# Minibinder edits against Spirochaetia beta-phosphoglucomutase

The target is beta-phosphoglucomutase from Spirochaetia.

Target sequence: MNIKLLIFDMDGTLVDSADANYSAYATALEEVGVELTREFFDIHCFNGQHYTQFLPQLMPGESQEAIKKVHARKQEVYARNLDQLSVHPYLKSLIVQQKETLKIALSTGAARVAVDNILPIMGLENVFDLVLTGDDIQNKKPHPEIFLRTMEYFHTEPHETVIFEDSDIGLEAARLTKAWVFQVHQWANND

Starting binder sequence: MSSKKRELRLINSKNPIKVEVVEEGYLKLVVPPGVSEEEYVETVVEVIEALNTGDYEIVEVKD

Predicted complex (target, then binder):
Amino acid sequence: MNIKLLIFDMDGTLVDSADANYSAYATALEEVGVELTREFFDIHCFNGQHYTQFLPQLMPGESQEAIKKVHARKQEVYARNLDQLSVHPYLKSLIVQQKETLKIALSTGAARVAVDNILPIMGLENVFDLVLTGDDIQNKKPHPEIFLRTMEYFHTEPHETVIFEDSDIGLEAARLTKAWVFQVHQWANND
Amino acid sequence: MSSKKRELRLINSKNPIKVEVVEEGYLKLVVPPGVSEEEYVETVVEVIEALNTGDYEIVEVKD
């Protein structure tokens, strides 16, 4: 019995991205006359849900095209605010050290464009053997699809796999695979 | 709800990081303040190796 594959989530696991995401959505929504409070964002937006699930709640009666336009604008603003992100230094070190002996994958609900912008600035551009994003799957977390497809790509069994996750939705998706699940302590406070 | 804390313990490990068992197959690293990057990485590697060999035990801890 050998562990062969480590799978990592991005937002809240490898990257502390909540403030930058809130700022970007608040900006994009303000431009179309919608106020986004931090409380609403924390509860309904930054909980593992995809924007197609939460933006309609903030934009009732608006077309899918209008919703996509707000999300595209959010991604533009987010790309300018990447200095607000930080990488989990201990998990980054783990990945860099283990990539010589294990397969390393990123499995995230984030959009492909966000991943492509974030990984270079975090020094993680070339460390993953596979990256699957929210744009690559049909069934979002808590459905296990993204993790099952990652394991299928590497031909690994659940007992050969460790999944690192932080959110309730992501941890449920991971648990359903029967792989080993490491719940990440989110962003250790020095206190 | 009233379940007791369980830990995964490595044989002969003196690592300050605790590995809490949330449920079967589901582990949480409890990292005290001041743990170095090296200690964190060594612990994760040791846990992965123990999963490979079965050289661990799961114990109940009080409180």
């Amino acid at each position: 019995m050998n562990i062969k594959l480590l799978i990592f989530d991005m937002d809240g696991t490898l990257v502390d991205s909540a403030d930058a995401n809130y700022s970007a959505y608040a900006t994009a929504l303000e431009e179309v006359g919608v106020e986004l409070t931090r409380e609403f964002f924390d509860i309904h937006c930054f909980n593992g849900q995809h924007y197609t699930q939460f933006l309609p709640q903030l934009m009732p009666g608006e077309s899918q095209e209008a919703i996509k336009k707000v999300h595209a604008r959010k991604q533009e603003v987010y790309a300018r605010n990447l200095d607000q992100l930080s990488v989990h230094p201990y998990l980054k070190s783990l990945i860099v050290q283990q990539k010589e002996t294990l397969k390393i994958a990123l499995s995230t609900g984030a959009a492909r464009v966000a991943v492509d912008n974030i990984l270079p600035i975090m020094g993680l551009e070339n460390v993953f053997d596979l990256v699957l994003t929210g744009d690559d799957i049909q069934n979002k977390k808590p459905h296990p699809e993204i993790f099952l497809r990652t394991m299928e790509y590497f031909h690994t069994e659940p007992h050969e796999t460790v999944i690192f996750e932080d959110s309730d939705i992501g941890l449920e998706a991971a648990r359903l695979t029967k792989a080993w699940v490491f719940q990440v302590h989110q962003w250790a406070n020095n206190d | 709800m009233s379940s007791k804390k369980r830990e995964l313990r490595l044989i002969n490990s003196k690592n300050p990081i605790k590995v809490e068992v949330v449920e079967e197959g589901y582990l949480k690293l409890v990292v005290p303040p001041g743990v170095s990057e090296e200690e964190y990485v060594e612990t994760v590697v040791e846990v992965i190796e123990a999963l490979n060999t079965g050289d661990y035990e799961i114990v109940e801890v009080k409180d």

All structures and binding outcomes here are computational predictions, and none has been measured.

## The binder's third strand and helix

The first mutant, L29K/V41I, edits the starting design, which serves as the baseline. Binder L29, on the third strand, grazes target Q183, while V41, on the helix, lies against target S93 and L94. The modelled interface deteriorates sharply. K29 reaches target F182, but I41 contacts Y90 in place of S93 and L94, and binder V35 loses its backbone hydrogen bond to Y90. Either a charge beside an aromatic ring or extra bulk on the helix could be responsible.

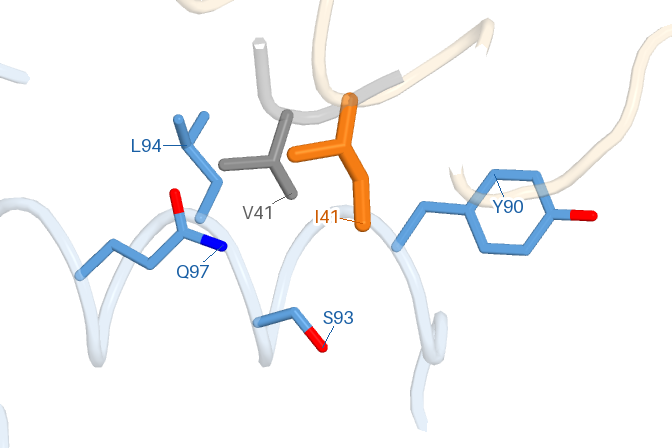
V41I near target Y90, S93, L94 and Q97, with the old side chain gray, the new one orange and target residues blue. The close-ups each come from a single predicted structure, whose polar contacts are dashed; the text goes by what most predictions agree on, which may be fewer bonds.

L29M/E37F changes the same strand position together with helix residue E37, which contacts target Y90 and hydrogen-bonds to S93. The result is a predicted loss. M29 meets target F182, and F37 rests against P89 and Y90. Phenylalanine cannot keep the bond to S93, and the added nonpolar contact apparently does not compensate.

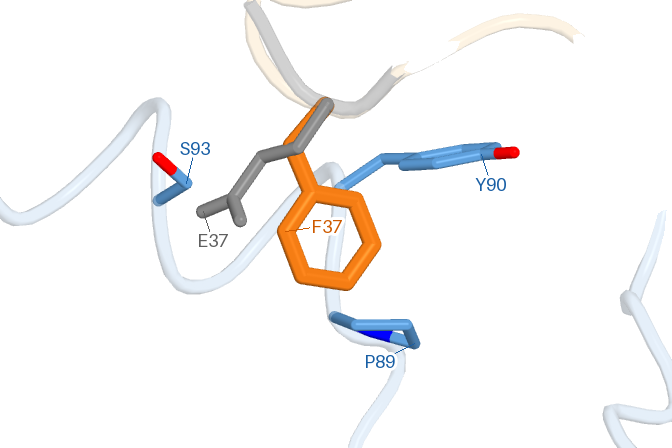
E37F beside target P89, Y90 and S93.

In K28Y/Y56D, the original lysine lies along target Q183 and the original tyrosine, in a loop, brushes target W180. This pair is computed to be unfavorable. Y28 keeps Q183 and adds a hydrogen bond to target H185, but D56 makes no lasting contact, and binder E23 packs less closely with target R175. These small losses may outweigh the new bond.

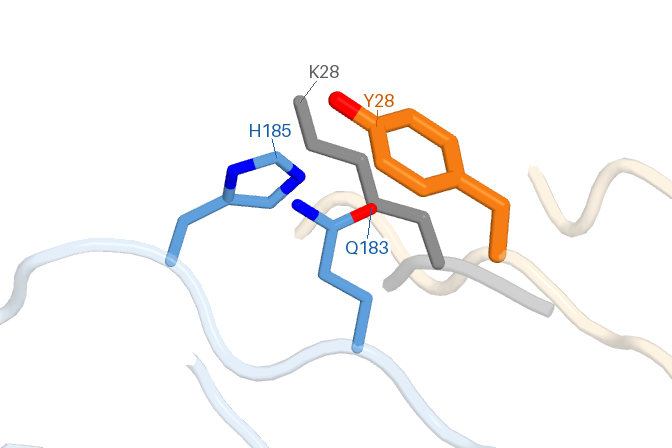
K28Y with target Q183 and H185.

K28H/V47W replaces that lysine again, along with a helix valine that touches target F182. The modelled interface deteriorates. Both new residues keep their predecessors' partners, and binder Y26 loses its packing with target Q183 while other contacts form nearby. The contacts offer no clear explanation.

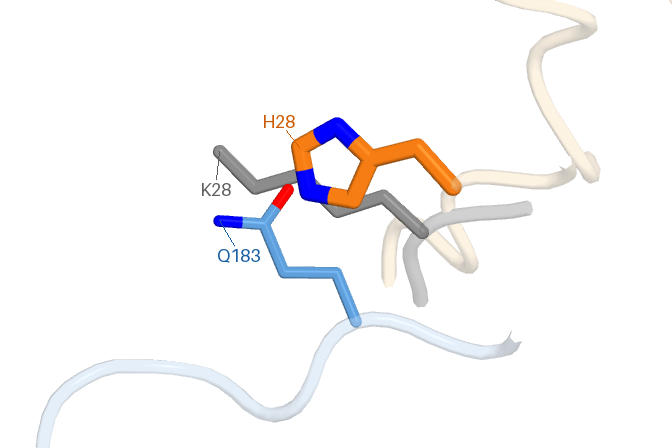
K28H next to target Q183.

G25N/E37D alters a loop glycine whose backbone hydrogen-bonds to target V181, and the glutamate at target Y90 and S93. A large predicted gain follows, and this mutant becomes the baseline. N25 preserves the backbone bond and adds a side chain against target W180, while the shorter D37 retains its charge and contacts Y90. Binder L29 now touches target F182 and shares a backbone hydrogen bond with Q183. Covering W180 plausibly helps, although neither edit is tested alone.

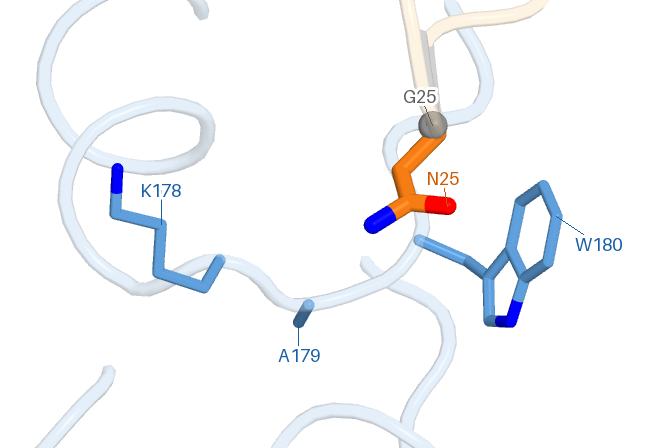
G25N near target K178, A179 and W180.

## The binder's loops and the ends of its helix

S36L/N52F edits a loop serine at the fringe of target Y90 and a helix asparagine that lies against target M1, N2 and I3. It is computed to be strongly unfavorable. L36 finds no stable partner, while F52 trades M1 and N2 for target L102. Binder L51 also loses target F182, and the L29 backbone bond disappears. An aromatic ring may be too bulky for the target's N-terminus.

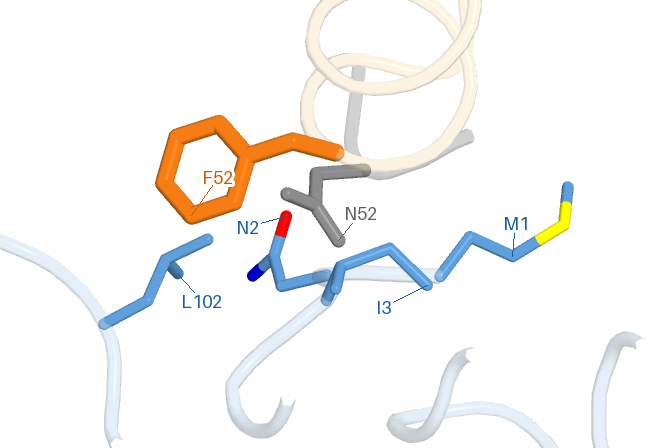
N52F with target M1, N2, I3 and L102, the old binder superimposed on the new pose.

P32I/V35W changes two loop residues: P32 has no persistent target contact, and V35 hydrogen-bonds through its backbone to target Y90. The predicted loss is large. I32 remains unengaged and W35 only skims Y90, while binder I48 and L51 both part from target F182. Removing a proline and adding a bulky ring may reshape the loop that leads into the helix.

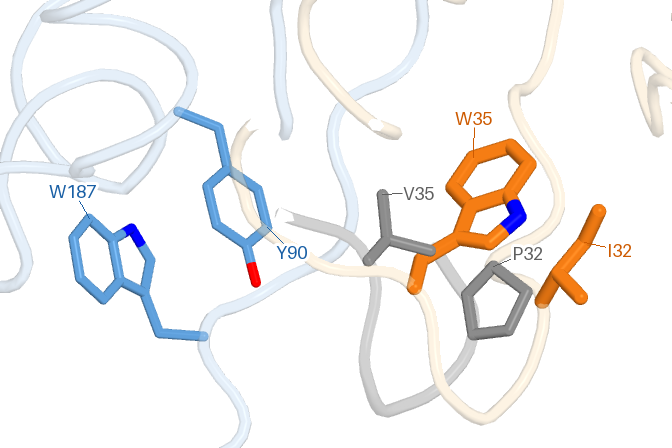
V35W and P32I near target Y90 and W187.

In E23D/V41L, the second-strand glutamate starts in a salt bridge with target R175, and the valine sits among target S93, L94 and Q97. The modelled interface deteriorates markedly. D23, one carbon shorter, hardly reaches R175, and a new salt bridge between binder E24 and target K178 does not rescue the mutant. L41 keeps L94 but turns toward Y90, as isoleucine did, suggesting that valine better fits this space.

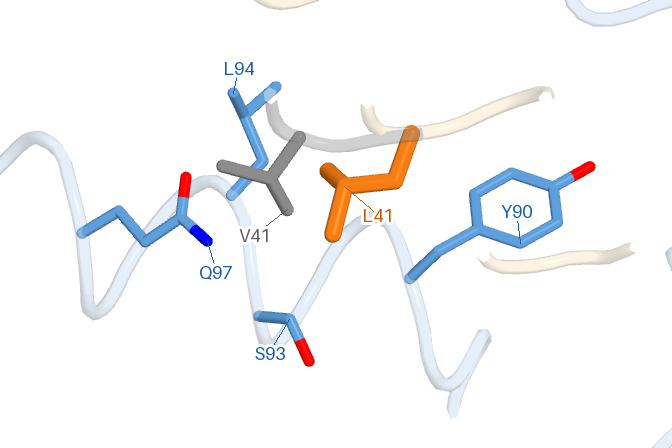
V41L among target Y90, S93, L94 and Q97.

V31I/N52S replaces a loop valine touching target Y90 and the asparagine at the target's N-terminus. This mutant shows a predicted loss. I31 leaves Y90 for a glancing contact with target Q186. S52 hydrogen-bonds to the backbone of target I3 but covers less of the terminus, and binder I48 and L51 lose target F182. Reduced packing is a likely cause.

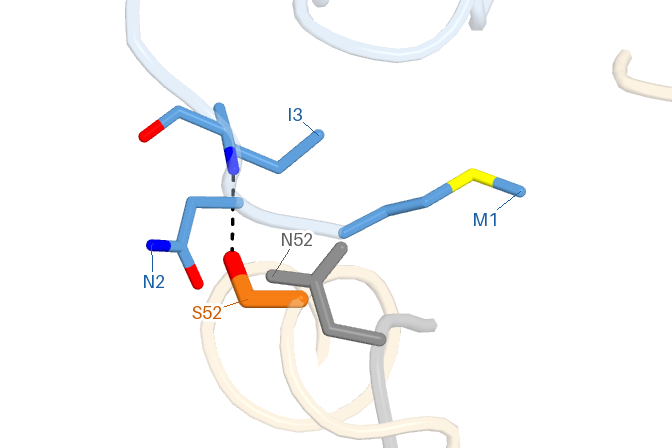
N52S beside target M1, N2 and I3.

## Contacts around the target's W180–Q183 strand

L27I/N52S pairs the same serine with an edit to third-strand L27, which contacts target F182 and forms backbone hydrogen bonds with V181 and Q183. The combination is computed to be highly unfavorable. I27 keeps all these partners and adds target W180, while S52 bonds to the backbone of target N2 and I3. Binder I48 loses target F182, perhaps because the branched isoleucine alters packing there, but the contacts do not explain so large a loss.

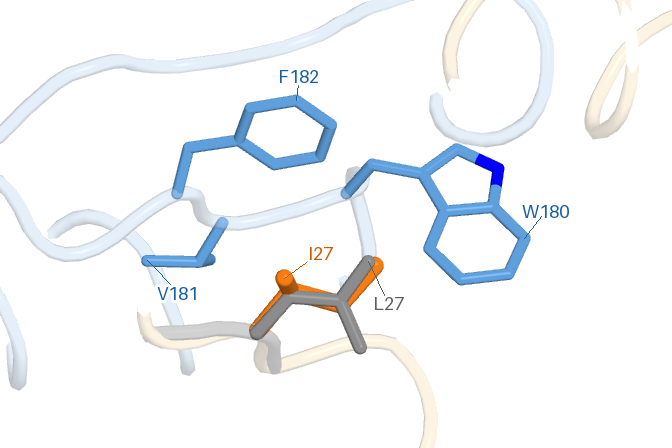
L27I against target W180, V181 and F182.

Y26N/V47P removes a strand tyrosine that spans target L171, V181 and Q183, hydrogen-bonding to the last, and the helix valine at target F182. The modelled interface deteriorates severely. N26 retains only V181, and P47 scarcely meets F182. The smaller asparagine leaves target surface uncovered, and proline, lacking a backbone NH, probably distorts the helix.

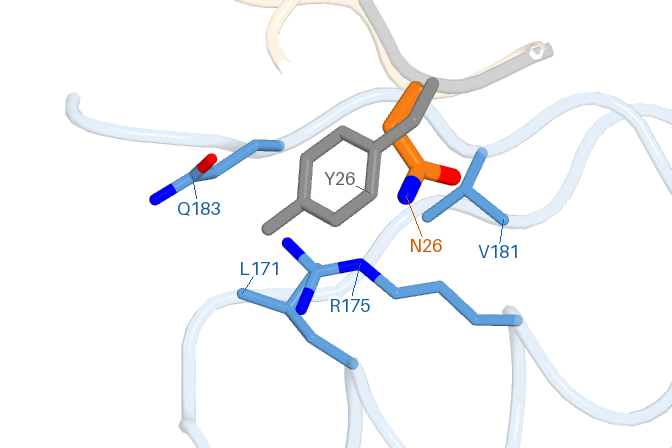
Y26N with target L171, R175, V181 and Q183.

E23A/L51A shortens the salt-bridge partner of target R175 and a helix leucine lying on target W180 and F182. A large predicted loss results. A23 cannot pair with the arginine, and A51 keeps only W180. The mutant likely pays for losing both a charge pair and hydrophobic cover, in unknown proportions.

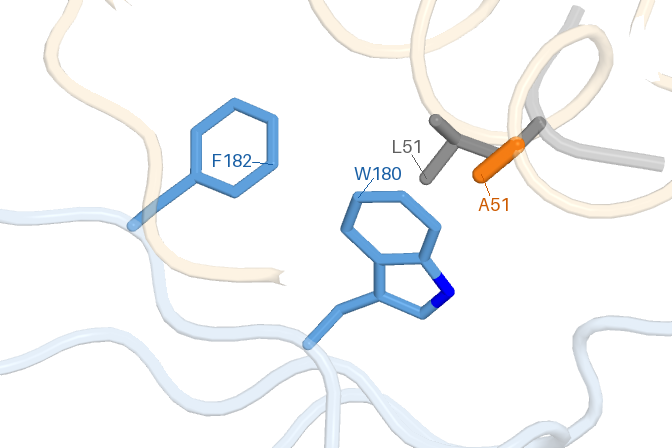
L51A near target W180 and F182.

V31Y/E49K changes the loop valine at target Y90 and a helix glutamate without a regular target partner. Here too the predicted loss is large. Neither new residue engages the target consistently, binder I48 and L51 leave target F182, and the L29 backbone bond is lost. Both larger residues tried at position 31 give up Y90, suggesting limited room, though the charge reversal may also matter.

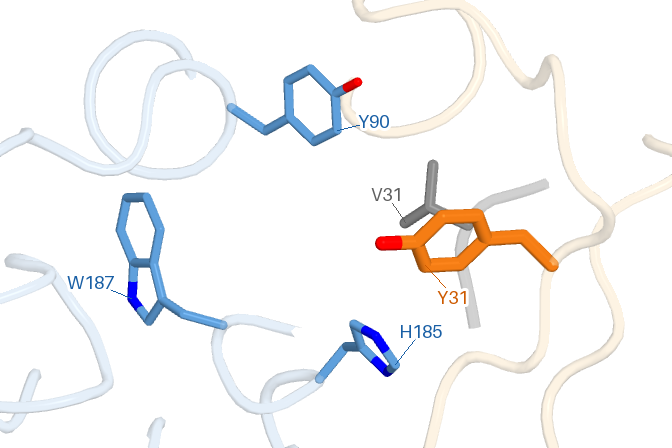
V31Y near target Y90, H185 and W187.

## The binder's pairing strand and nearby loop

L27A/L29K replaces two leucines that each touch target F182 and hydrogen-bond to the target strand's backbone. These edits are computed to be strongly unfavorable. A27 keeps only its bond to target V181, and K29 has no sustained contact. Binder I48 and L51 also lose F182, suggesting that the leucines support a shared hydrophobic cluster.

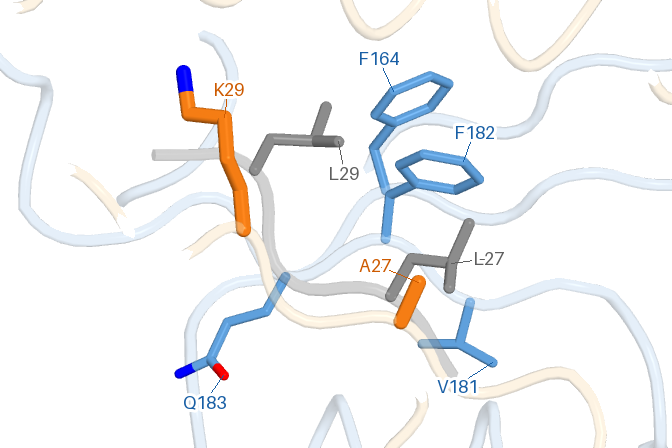
L27A and L29K with target F164, V181, F182 and Q183.

L27N/L29I edits the same two leucines at target F182. The modelled interface deteriorates greatly. The binder shifts, and I29 takes over the backbone bonds to target V181 and Q183 that L27 made, while N27 meets W180 and V181. Binder N25 loses those two partners, and E23 loses its salt bridge to target R175. The strand appears to slip in register, possibly to keep a nonpolar side chain on F182.

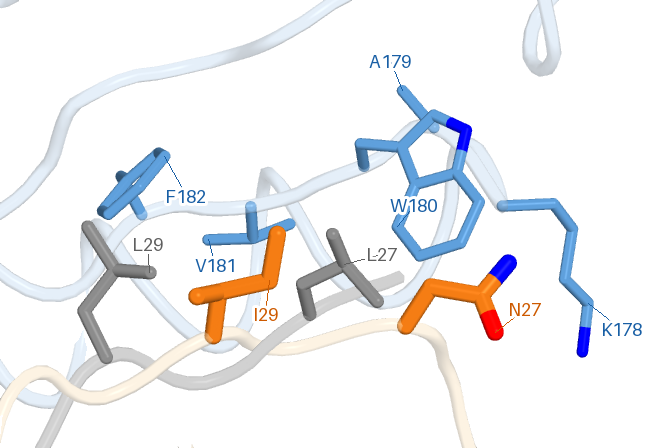
L29I and L27N along target K178 to F182, the old binder superimposed on the new pose.

Y26M/L27Q replaces the tyrosine on target L171, V181 and Q183 and the leucine on target F182. The mutant suffers a large predicted loss. M26 keeps L171 and V181 but drops Q183. Q27 maintains the backbone pairing yet loses F182, as do binder I48 and L51. Backbone bonds alone seem insufficient when the side chain at position 27 is polar.

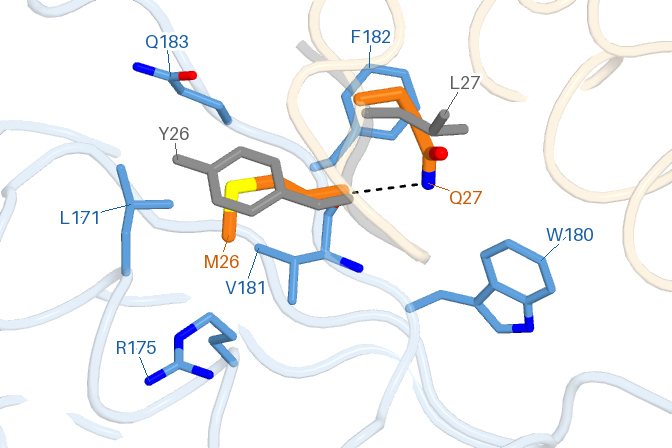
L27Q and Y26M with target L171, R175 and W180 to Q183.

L10Y/Y26H changes a loop leucine with no consistent target contact and the tyrosine that hydrogen-bonds to target Q183. The modelled interface improves, and both edits are carried forward. H26 retains target L171, V181 and Q183 and adds packing and a hydrogen bond with R175, while binder V35 gains side-chain contact with target Y90. Histidine's compact ring, with its two nitrogens, likely suits this partly polar patch. Y10 makes no stable contact, but an indirect contribution cannot be excluded.

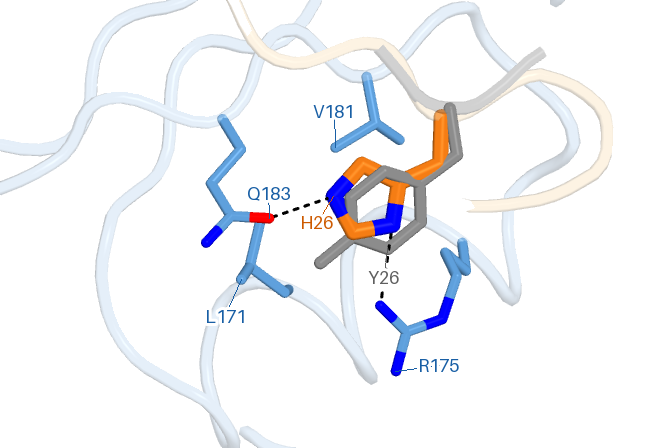
Y26H among target L171, R175, V181 and Q183.

## The complete interface

The best design is L10Y/G25N/Y26H/E37D. It shows a large predicted gain over the start, and its interface is modelled with confidence.

Final binder sequence: MSSKKRELRYINSKNPIKVEVVEENHLKLVVPPGVSDEEYVETVVEVIEALNTGDYEIVEVKD

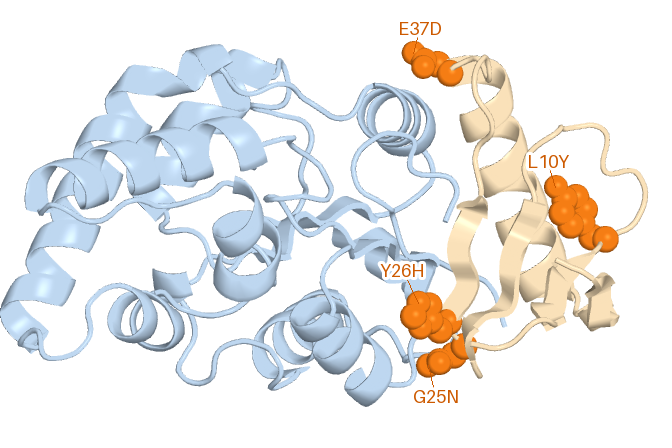
The final complex, with the target pale blue, the binder pale orange and side chains that differ from the start as orange spheres.

The predictions favor a binder strand paired with target V181 and Q183, with binder L27 and L29 on target F182 and V47 and L51 adding cover from the helix. Beside this cluster, they favor asparagine at binder position 25 against target W180, histidine at 26 linking target R175 and Q183, and a glutamate at 23 long enough to form a salt bridge with R175.

Along the target's P89–Q97 helix, the favored binder residues are compact valines at 31, 35 and 41, with aspartate at 37, which hydrogen-bonds to target S93 in the final model. Binder Y40 and V44, never varied, cover target L91 and L94. At the target's N-terminus, binder I48 and N52 supply packing and a hydrogen bond to the I3 backbone.

Because edits come in pairs, these individual preferences remain inferences. The predictions argue against replacing L27 or L29, especially with small or polar residues, shortening E23 or L51, enlarging V31, V35 or V41, and placing proline within the helix or a bulky ring at position 52.